Exploring a nanobody interface with an Hpt domain

The target is an Hpt domain-containing protein from Shewanella indica, possibly a single domain of it: MREQLLHELLNANEADLISLKSALKDGDEDKTKSIAHKIKGAAKIISATSIVKHCEQLEQAETLEEASVYLVTLSNSLEHLAGDIRSYLSSKKKEQMDFAI

The starting nanobody is: QVQLVESGGGLVQAGGSLRLSCAASGSTFIIHFMGWYRQAPGKQREVVATSVIGLPEIYADSVKGRFTISRDNDKNTVDLQMNNLKPEDTADYYCRAMTLSPSGKLLDYWGQGTQVTVSS

Computed backbone of the complex, before any changes:
Amino acid sequence: MREQLLHELLNANEADLISLKSALKDGDEDKTKSIAHKIKGAAKIISATSIVKHCEQLEQAETLEEASVYLVTLSNSLEHLAGDIRSYLSSKKKEQMDFAI
Amino acid sequence: QVQLVESGGGLVQAGGSLRLSCAASGSTFIIHFMGWYRQAPGKQREVVATSVIGLPEIYADSVKGRFTISRDNDKNTVDLQMNNLKPEDTADYYCRAMTLSPSGKLLDYWGQGTQVTVSS
């Protein structure tokens, strides 16, 4: 169950980041902030406090230029989180293989 | 502190070309946002082109197809190639760089500007 939720989070974050970059390119401030709010909600559930902070900065950005800087930082934080999640899932898969002997 | 040094401005005939260059010095890390802005006499400053790491370049509609922004992340430089220049491109051109401090504070730097004059 935890593993399935983590896979779903990886997929959602990847899709949301793509949509966020597209909204920013289009100059759509409302959509940009809406997507950041969605990512923040999911990050709160898993206590990813660094991502929550970066989403809040993006939501509070006064210009699209400022938002673009925060988006870079958010993207880096999401990549780091994805790496941590994949590492955890890989260690669980190894654990299951060891039991199968 | 980051310092922005612009070069390449000057006088050019309509239809001509110029290349502006901006170097950011004093930073030990990659600058997230670099861009070119311009301000014509009696008008508000406007964005011309922006380069953000990991994002597509953005151009003002009035310069699309004529101007090209390019960036060297190793040198923290940003150039603006301006082709098919028109009298309406006459303005002061400003380099801008934005980054985050280690504490997450937004740092926003502007160059002093370089004048571009396009004669008809």
């Amino acid at each position: 169950m935890r593993e399935q939720l983590l896979h779903e989070l990886l997929n959602a974050n990847e899709a949301d980041l793509i949509s966020l970059k597209s909204a920013l390119k289009d100059g759509d401030e409302d959509k940009t902030k809406s997507i950041a709010h969605k990512i923040k909600g999911a990050a709160k559930i898993i206590s990813a406090t660094s991502i929550v902070k970066h989403c809040e900065q993006l939501e509070q950005a006064e210009t699209l230029e400022e938002a673009s800087v925060y988006l870079v930082t958010l993207s880096n934080s999401l990549e780091h989180l994805a790496g941590d999640i994949r590492s955890y899932l890989s260690s669980k898969k190894k654990e299951q293989m060891d039991f199968a002997i | 502190q980051v310092q922005l040094v612009e070069s390449g401005g000057g006088l050019v005939q309509a239809g001509g070309s110029l290349r502006l260059s901006c170097a950011a010095s004093g930073s030990t890390f990659i600058i997230h946002f670099m861009g070119w802005y311009r301000q014509a006499p009696g008008k508000q400053r406007e964005v011309v082109a922006t380069s953000v790491i990991g994002l597509p370049e953005i151009y003002a509609d009035s310069v699309k197809g004529r101007f090209t922004i390019s960036r060297d992340n190793d040198k923290n430089t940003v150039d603006l190639q301006m082709n098919n220049l028109k009298p309406e491109d006459t303005a002061d051109y400003y380099c801008r760089a934005m980054t985050l401090s280690p504490s997450g504070k937004l740092l926003d730097y502007w160059g002093q500007g370089t004048q571009v004059t396009v004669s008809s």

The site is helical, spanning target Lys21, Leu24, Lys25, Glu65, Glu66 and Ser68 through Thr73. Numbering runs sequentially along each chain, without an antibody scheme. All structures and binding effects here are computed, and none has been measured. Each variant is compared with the template, the best design up to that point.

1. What does L55E do in CDR2, where the binder's Leu55 rests against target Lys21 and Leu71? It is predicted to weaken binding. No reliable pose emerges. Glutamate could pair with lysine, but losing a nonpolar contact beside Leu71 probably matters more.

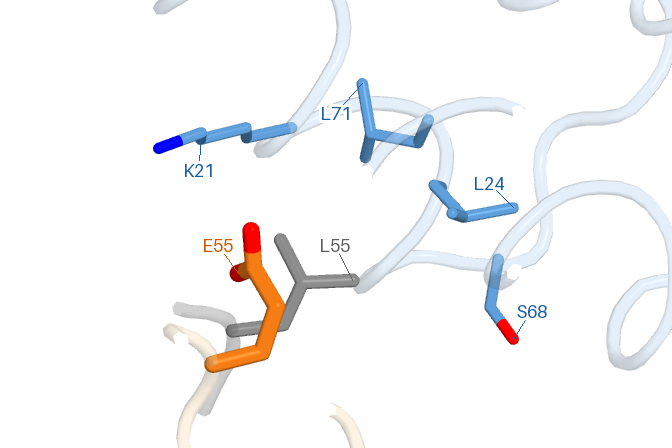
L55E near target Lys21, Leu24, Ser68 and Leu71, with the old side chain gray, the new one orange and target residues blue. Throughout, dashed lines are the polar contacts of just the one model drawn; the description keeps to bonds found in a majority of the models.

2. How does F33E fare in CDR1, where Phe33 lies against target Glu65? Predicted affinity decreases sharply. The variant's placement is uncertain, but trading a ring for a carboxylate beside another carboxylate plausibly costs packing and adds repulsion.

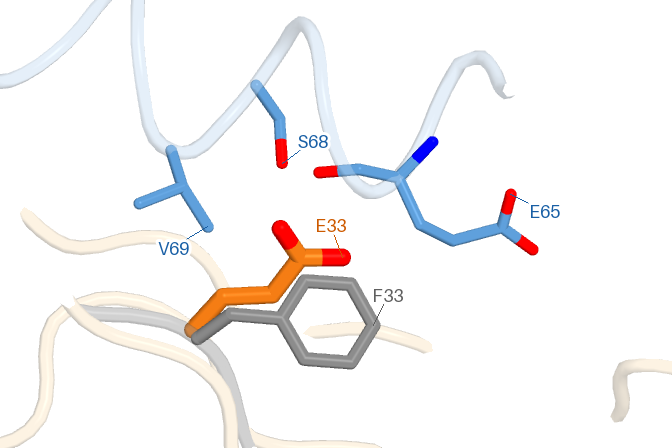
F33E, laid onto the earlier design's pose, with target Glu65, Ser68 and Val69.

3. What follows from I53S, given that CDR2's Ile53 only grazes target Val72? The mutation is predicted to be neutral, and the template stays. Serine's contact is equally marginal, so there seems little to lose here.

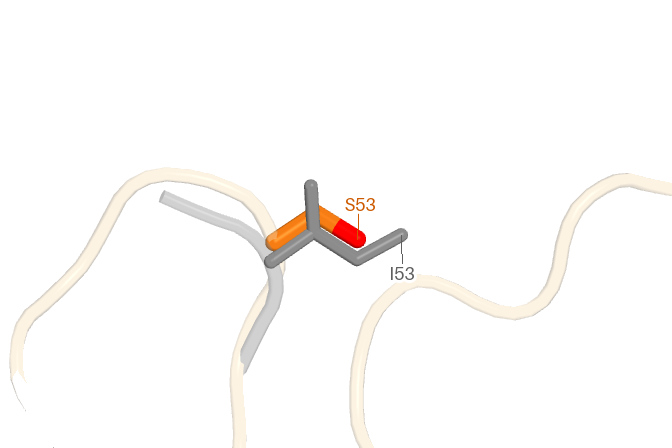
I53S, with no target residue close enough to draw.

4. What happens when L55D replaces the leucine touching target Lys21 and Leu71? The predicted effect is strongly negative. The model cannot place this variant confidently. Aspartate brings glutamate's charge with even less hydrocarbon, which may explain the greater penalty.

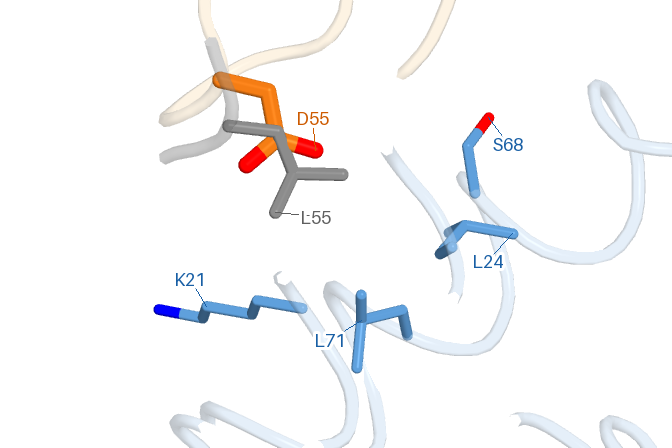
L55D with target Lys21, Leu24, Ser68 and Leu71.

5. How does F33L change matters at Phe33's contact with target Glu65? It is predicted to strengthen binding, and this variant becomes the template. Leucine keeps the contact, and the binder's Arg96 now also packs against Glu65. A smaller nonpolar side chain may leave the arginine room to settle.

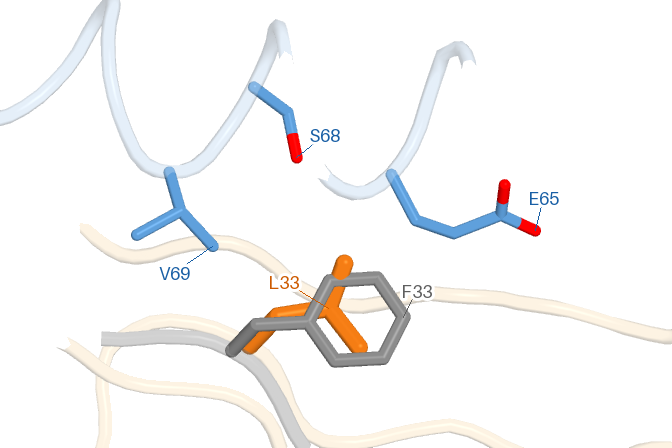
F33L with target Glu65, Ser68 and Val69.

6. What does M98F do in CDR3, where Met98 meets target Glu65, Glu66 and Val69? Predicted affinity is essentially unchanged, so methionine stays. The ring touches the same residues, while the binder's Leu106 trades target Val69 for Tyr70. This template apparently absorbs the extra bulk.

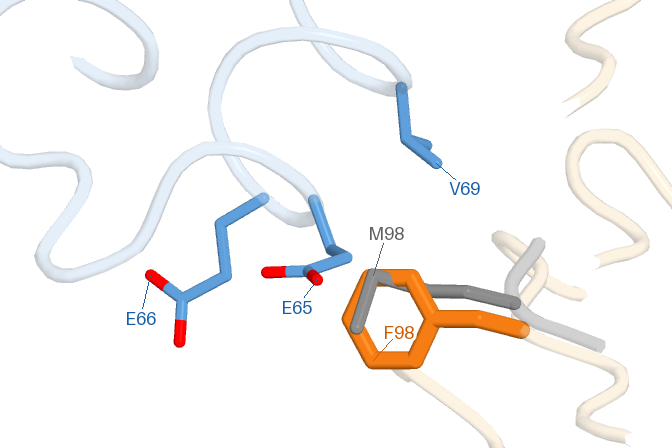
M98F with target Glu65, Glu66 and Val69.

7. What is the effect of R96A, when CDR3's Arg96 both leans on target Glu65 and forms a salt bridge with it? The mutation is predicted to be highly deleterious. No dependable pose remains. Alanine has neither arginine's reach nor its charge, which suggests that this pairing anchors the interface.

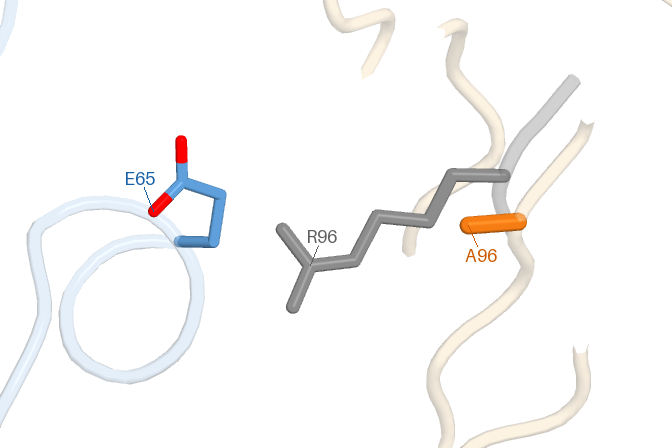
R96A with target Glu65.

8. How does L55A fare, with the template's Leu55 touching target Lys21, Ser68 and Leu71? Predicted affinity decreases steeply. Alanine merely brushes target Val72. The binder's Leu33 gains target Val69, but Ile58, Arg96 and Met98 lose their packing against target Lys25, Glu65 and Val69, respectively. A methyl group seems too small to support this part of the interface.

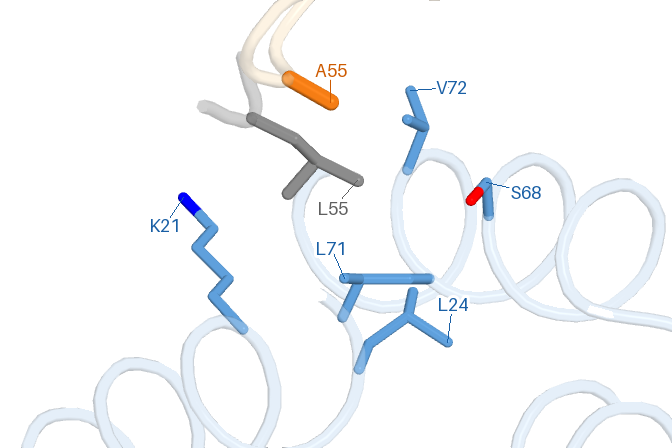
L55A with target Lys21, Leu24, Ser68, Leu71 and Val72.

9. What comes of L33A, which shortens the leucine lying against target Glu65? It is predicted to weaken binding greatly. The binding arrangement becomes uncertain. Since leucine outperforms phenylalanine, glutamate and alanine, the position probably wants a medium-sized nonpolar group.

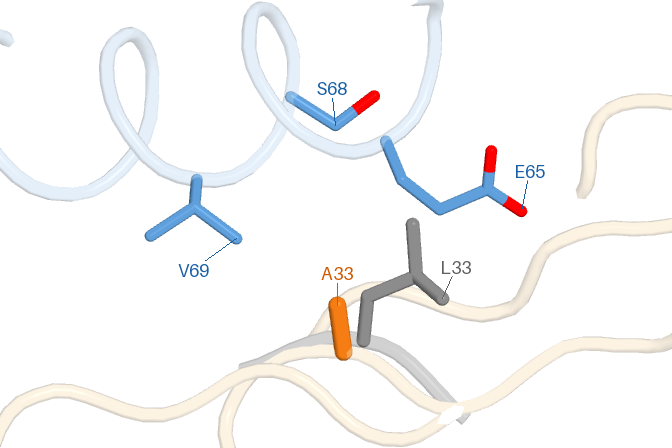
L33A with target Glu65, Ser68 and Val69.

10. What does L55V do to the leucine's place against target Lys21, Ser68 and Leu71? Predicted affinity increases, and valine joins Leu33 in the template. Val55 packs against target Leu24. Elsewhere, the binder's His32 gains a hydrogen bond to the backbone of target Val69, and Ile53 settles against Val72. Valine may be compact enough to let the loops approach while retaining nonpolar bulk that alanine and the acids lack.

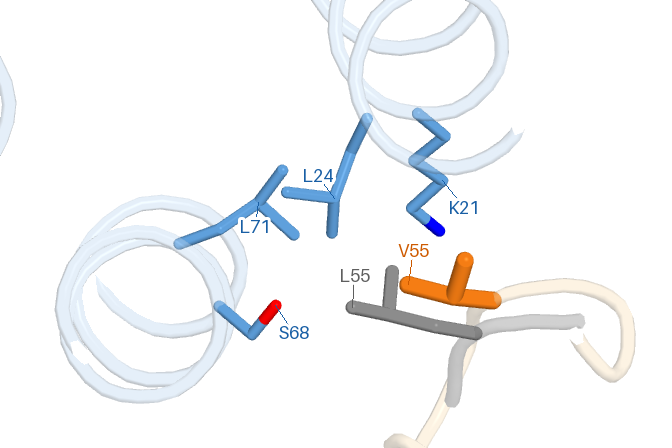
L55V with target Lys21, Leu24, Ser68 and Leu71.

11. How does M98F behave in this template, where Met98 still touches target Glu65, Glu66 and Val69? The predicted effect is strongly negative. Phenylalanine keeps those partners, and the binder's Leu106 gains target Tyr70. However, the binder's Leu100 loses Tyr70, His32 loses its hydrogen bond, and Ile53 no longer packs against target Val72. The fit established with Val55 may leave less room for a rigid ring, so a mutation's effect can depend on its background.

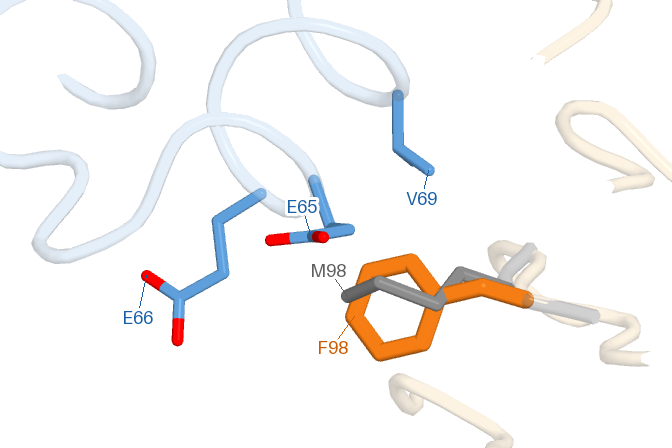
M98F with target Glu65, Glu66 and Val69.

12. What happens with G54S in CDR2, where Gly54 makes a backbone hydrogen bond with target Lys21? The mutation is predicted to be deleterious. The bond survives, so the contacts do not explain the result. Perhaps the loop needs a backbone shape that comes most easily to glycine.

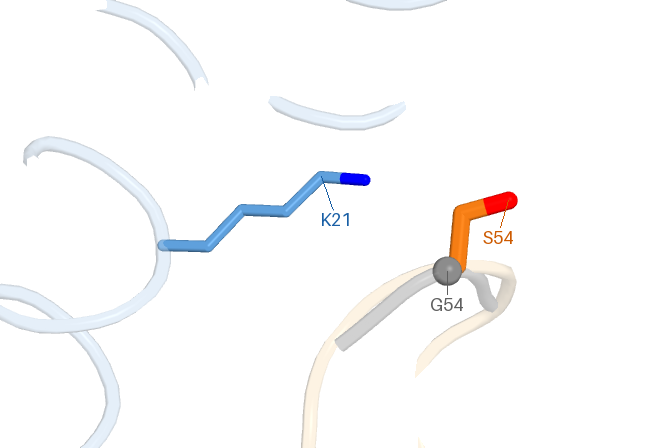
G54S with target Lys21.

13. What does I53L change, now that Ile53 packs against target Val72? Its predicted effect is neutral, and isoleucine stays. Leucine makes the same contact, suggesting that the exact branching matters little.

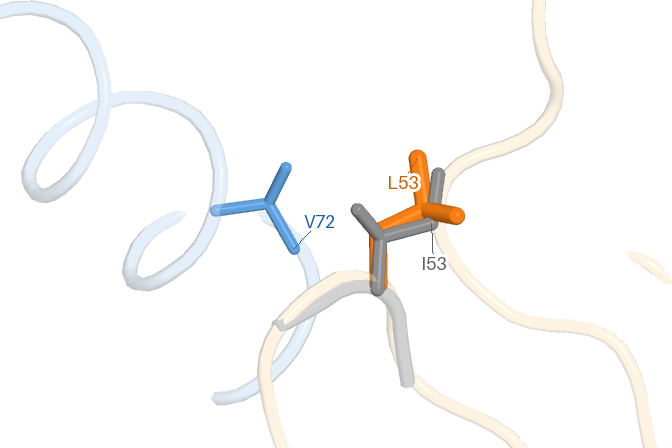
I53L with target Val72.

14. How does L106K fare in CDR3, where Leu106 lies against target Glu66 and Val69? Predicted affinity decreases. Lysine forms a salt bridge with Glu66, but loses Val69, and the pose shifts. The binder's Leu33 and Val52 gain target Val69, and its Thr50 gains Glu65. Meanwhile His32 loses its hydrogen bond, and both it and Ile53 lose their packing against target Val72. The new charge pair apparently cannot repay the disturbed fit.

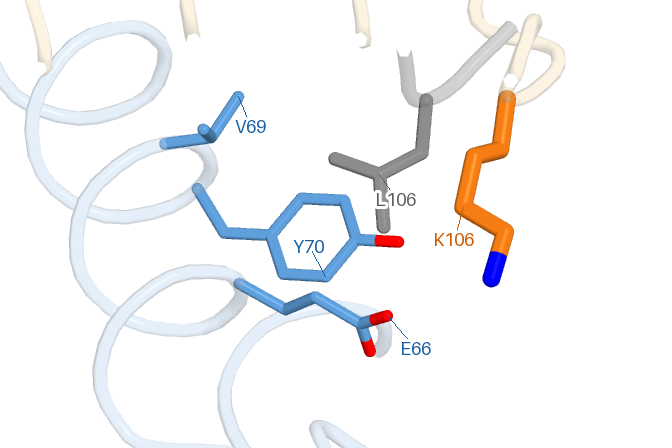
L106K with target Glu66, Val69 and Tyr70.

15. What results from H32L in CDR1, where His32 touches target Val69 and Val72 and hydrogen-bonds to the Val69 backbone? It is predicted to weaken binding substantially. Leucine keeps only the packing against Val69. The binder's Val55 moves from target Leu24 to Leu71, Leu33 gains Val69, and Ile53 and Ile58 lose target Val72 and Lys25, respectively. Leucine's branched shape may push the loops out of position.

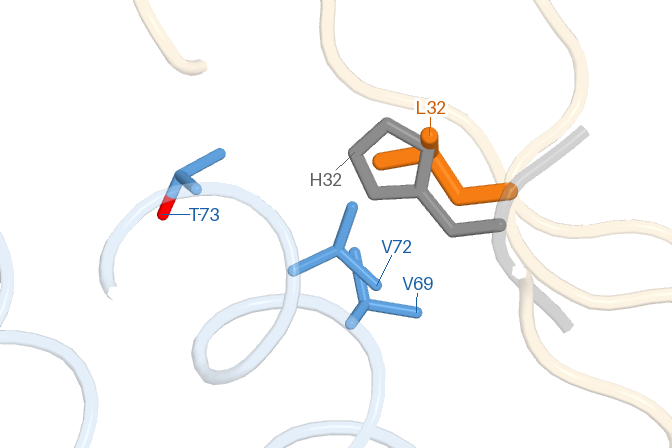
H32L with target Val69, Val72 and Thr73.

16. And what of H32S, replacing the same histidine with its backbone hydrogen bond and its contacts to target Val69 and Val72? The mutation is predicted to be beneficial and enters the template. Serine touches both valines without the hydrogen bond, so losing that bond alone is unlikely to explain leucine's result. A small side chain may simply fit more comfortably.

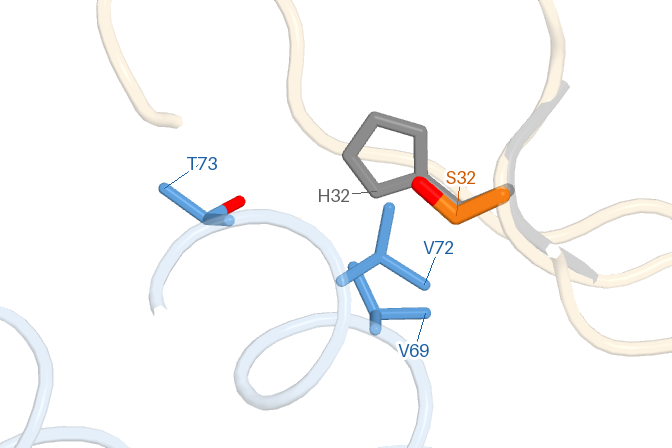
H32S with target Val69, Val72 and Thr73.

17. What does G54D do at the glycine whose backbone bonds with target Lys21? The predicted effect is negative. The bond persists, but aspartate sits near the like charge of target Glu79. Repulsion may contribute, though uncharged serine also fared worse, pointing to a preference for glycine itself.

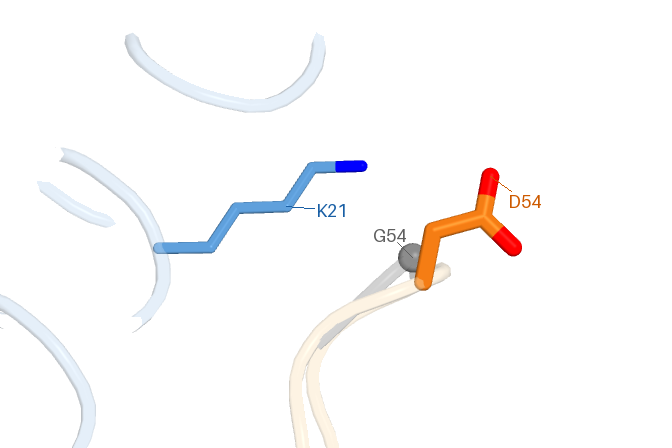
G54D with target Lys21.

18. How does I53L fare alongside Ser32, with Ile53 still against target Val72? Predicted affinity hardly moves, and the template is kept. Leucine again preserves the contact, so the two isomers appear interchangeable here.

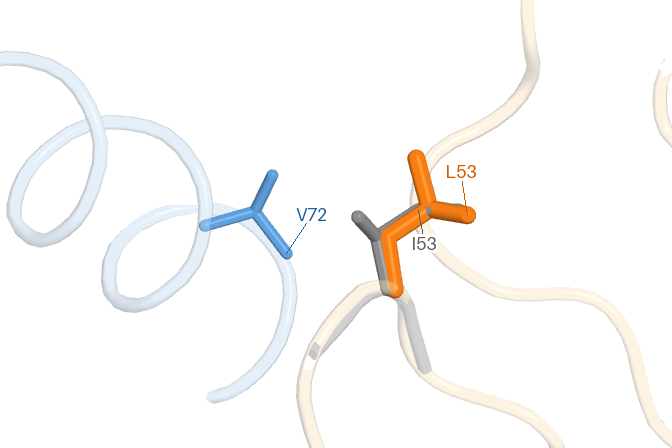
I53L with target Val72.

The best design overall carries H32S, F33L and L55V. Its interface is modelled with confidence, and its predicted binding is far stronger than that of the starting nanobody. Its sequence is: QVQLVESGGGLVQAGGSLRLSCAASGSTFIISLMGWYRQAPGKQREVVATSVIGVPEIYADSVKGRFTISRDNDKNTVDLQMNNLKPEDTADYYCRAMTLSPSGKLLDYWGQGTQVTVSS

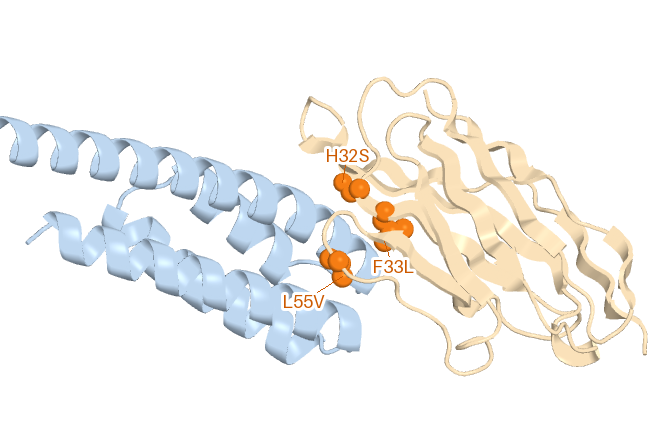
The final complex, with the target pale blue, the binder pale orange and side chains that differ from the start shown as orange spheres.

What does this target want from a binder? Around target Glu65, the predictions favor the binder's Arg96 for a salt bridge and a medium-sized nonpolar leucine at 33, with framework Tyr37 supplying a hydrogen bond. Over target Val69 and Val72, they favor a small serine at binder position 32. Flexible Met98 and nonpolar Leu106 in the binder cover target Glu66 and Val69, while Leu100, never varied, reaches Val69, Tyr70 and Thr73.

At target Lys21 and Leu24, the predictions favor glycine at binder position 54 and a compact, branched valine at 55. Binder residues 56 to 58, also unvaried, engage target Lys25. Position 53 is comparatively forgiving, accepting isoleucine or leucine.

The predictions argue against acids at binder positions 33, 54 and 55, serine at 54, alanine at 33, 55 or 96, leucine at 32, and phenylalanine at 98 once Val55 is present. They also favor keeping the nonpolar contact at 106 over exchanging it for a salt bridge.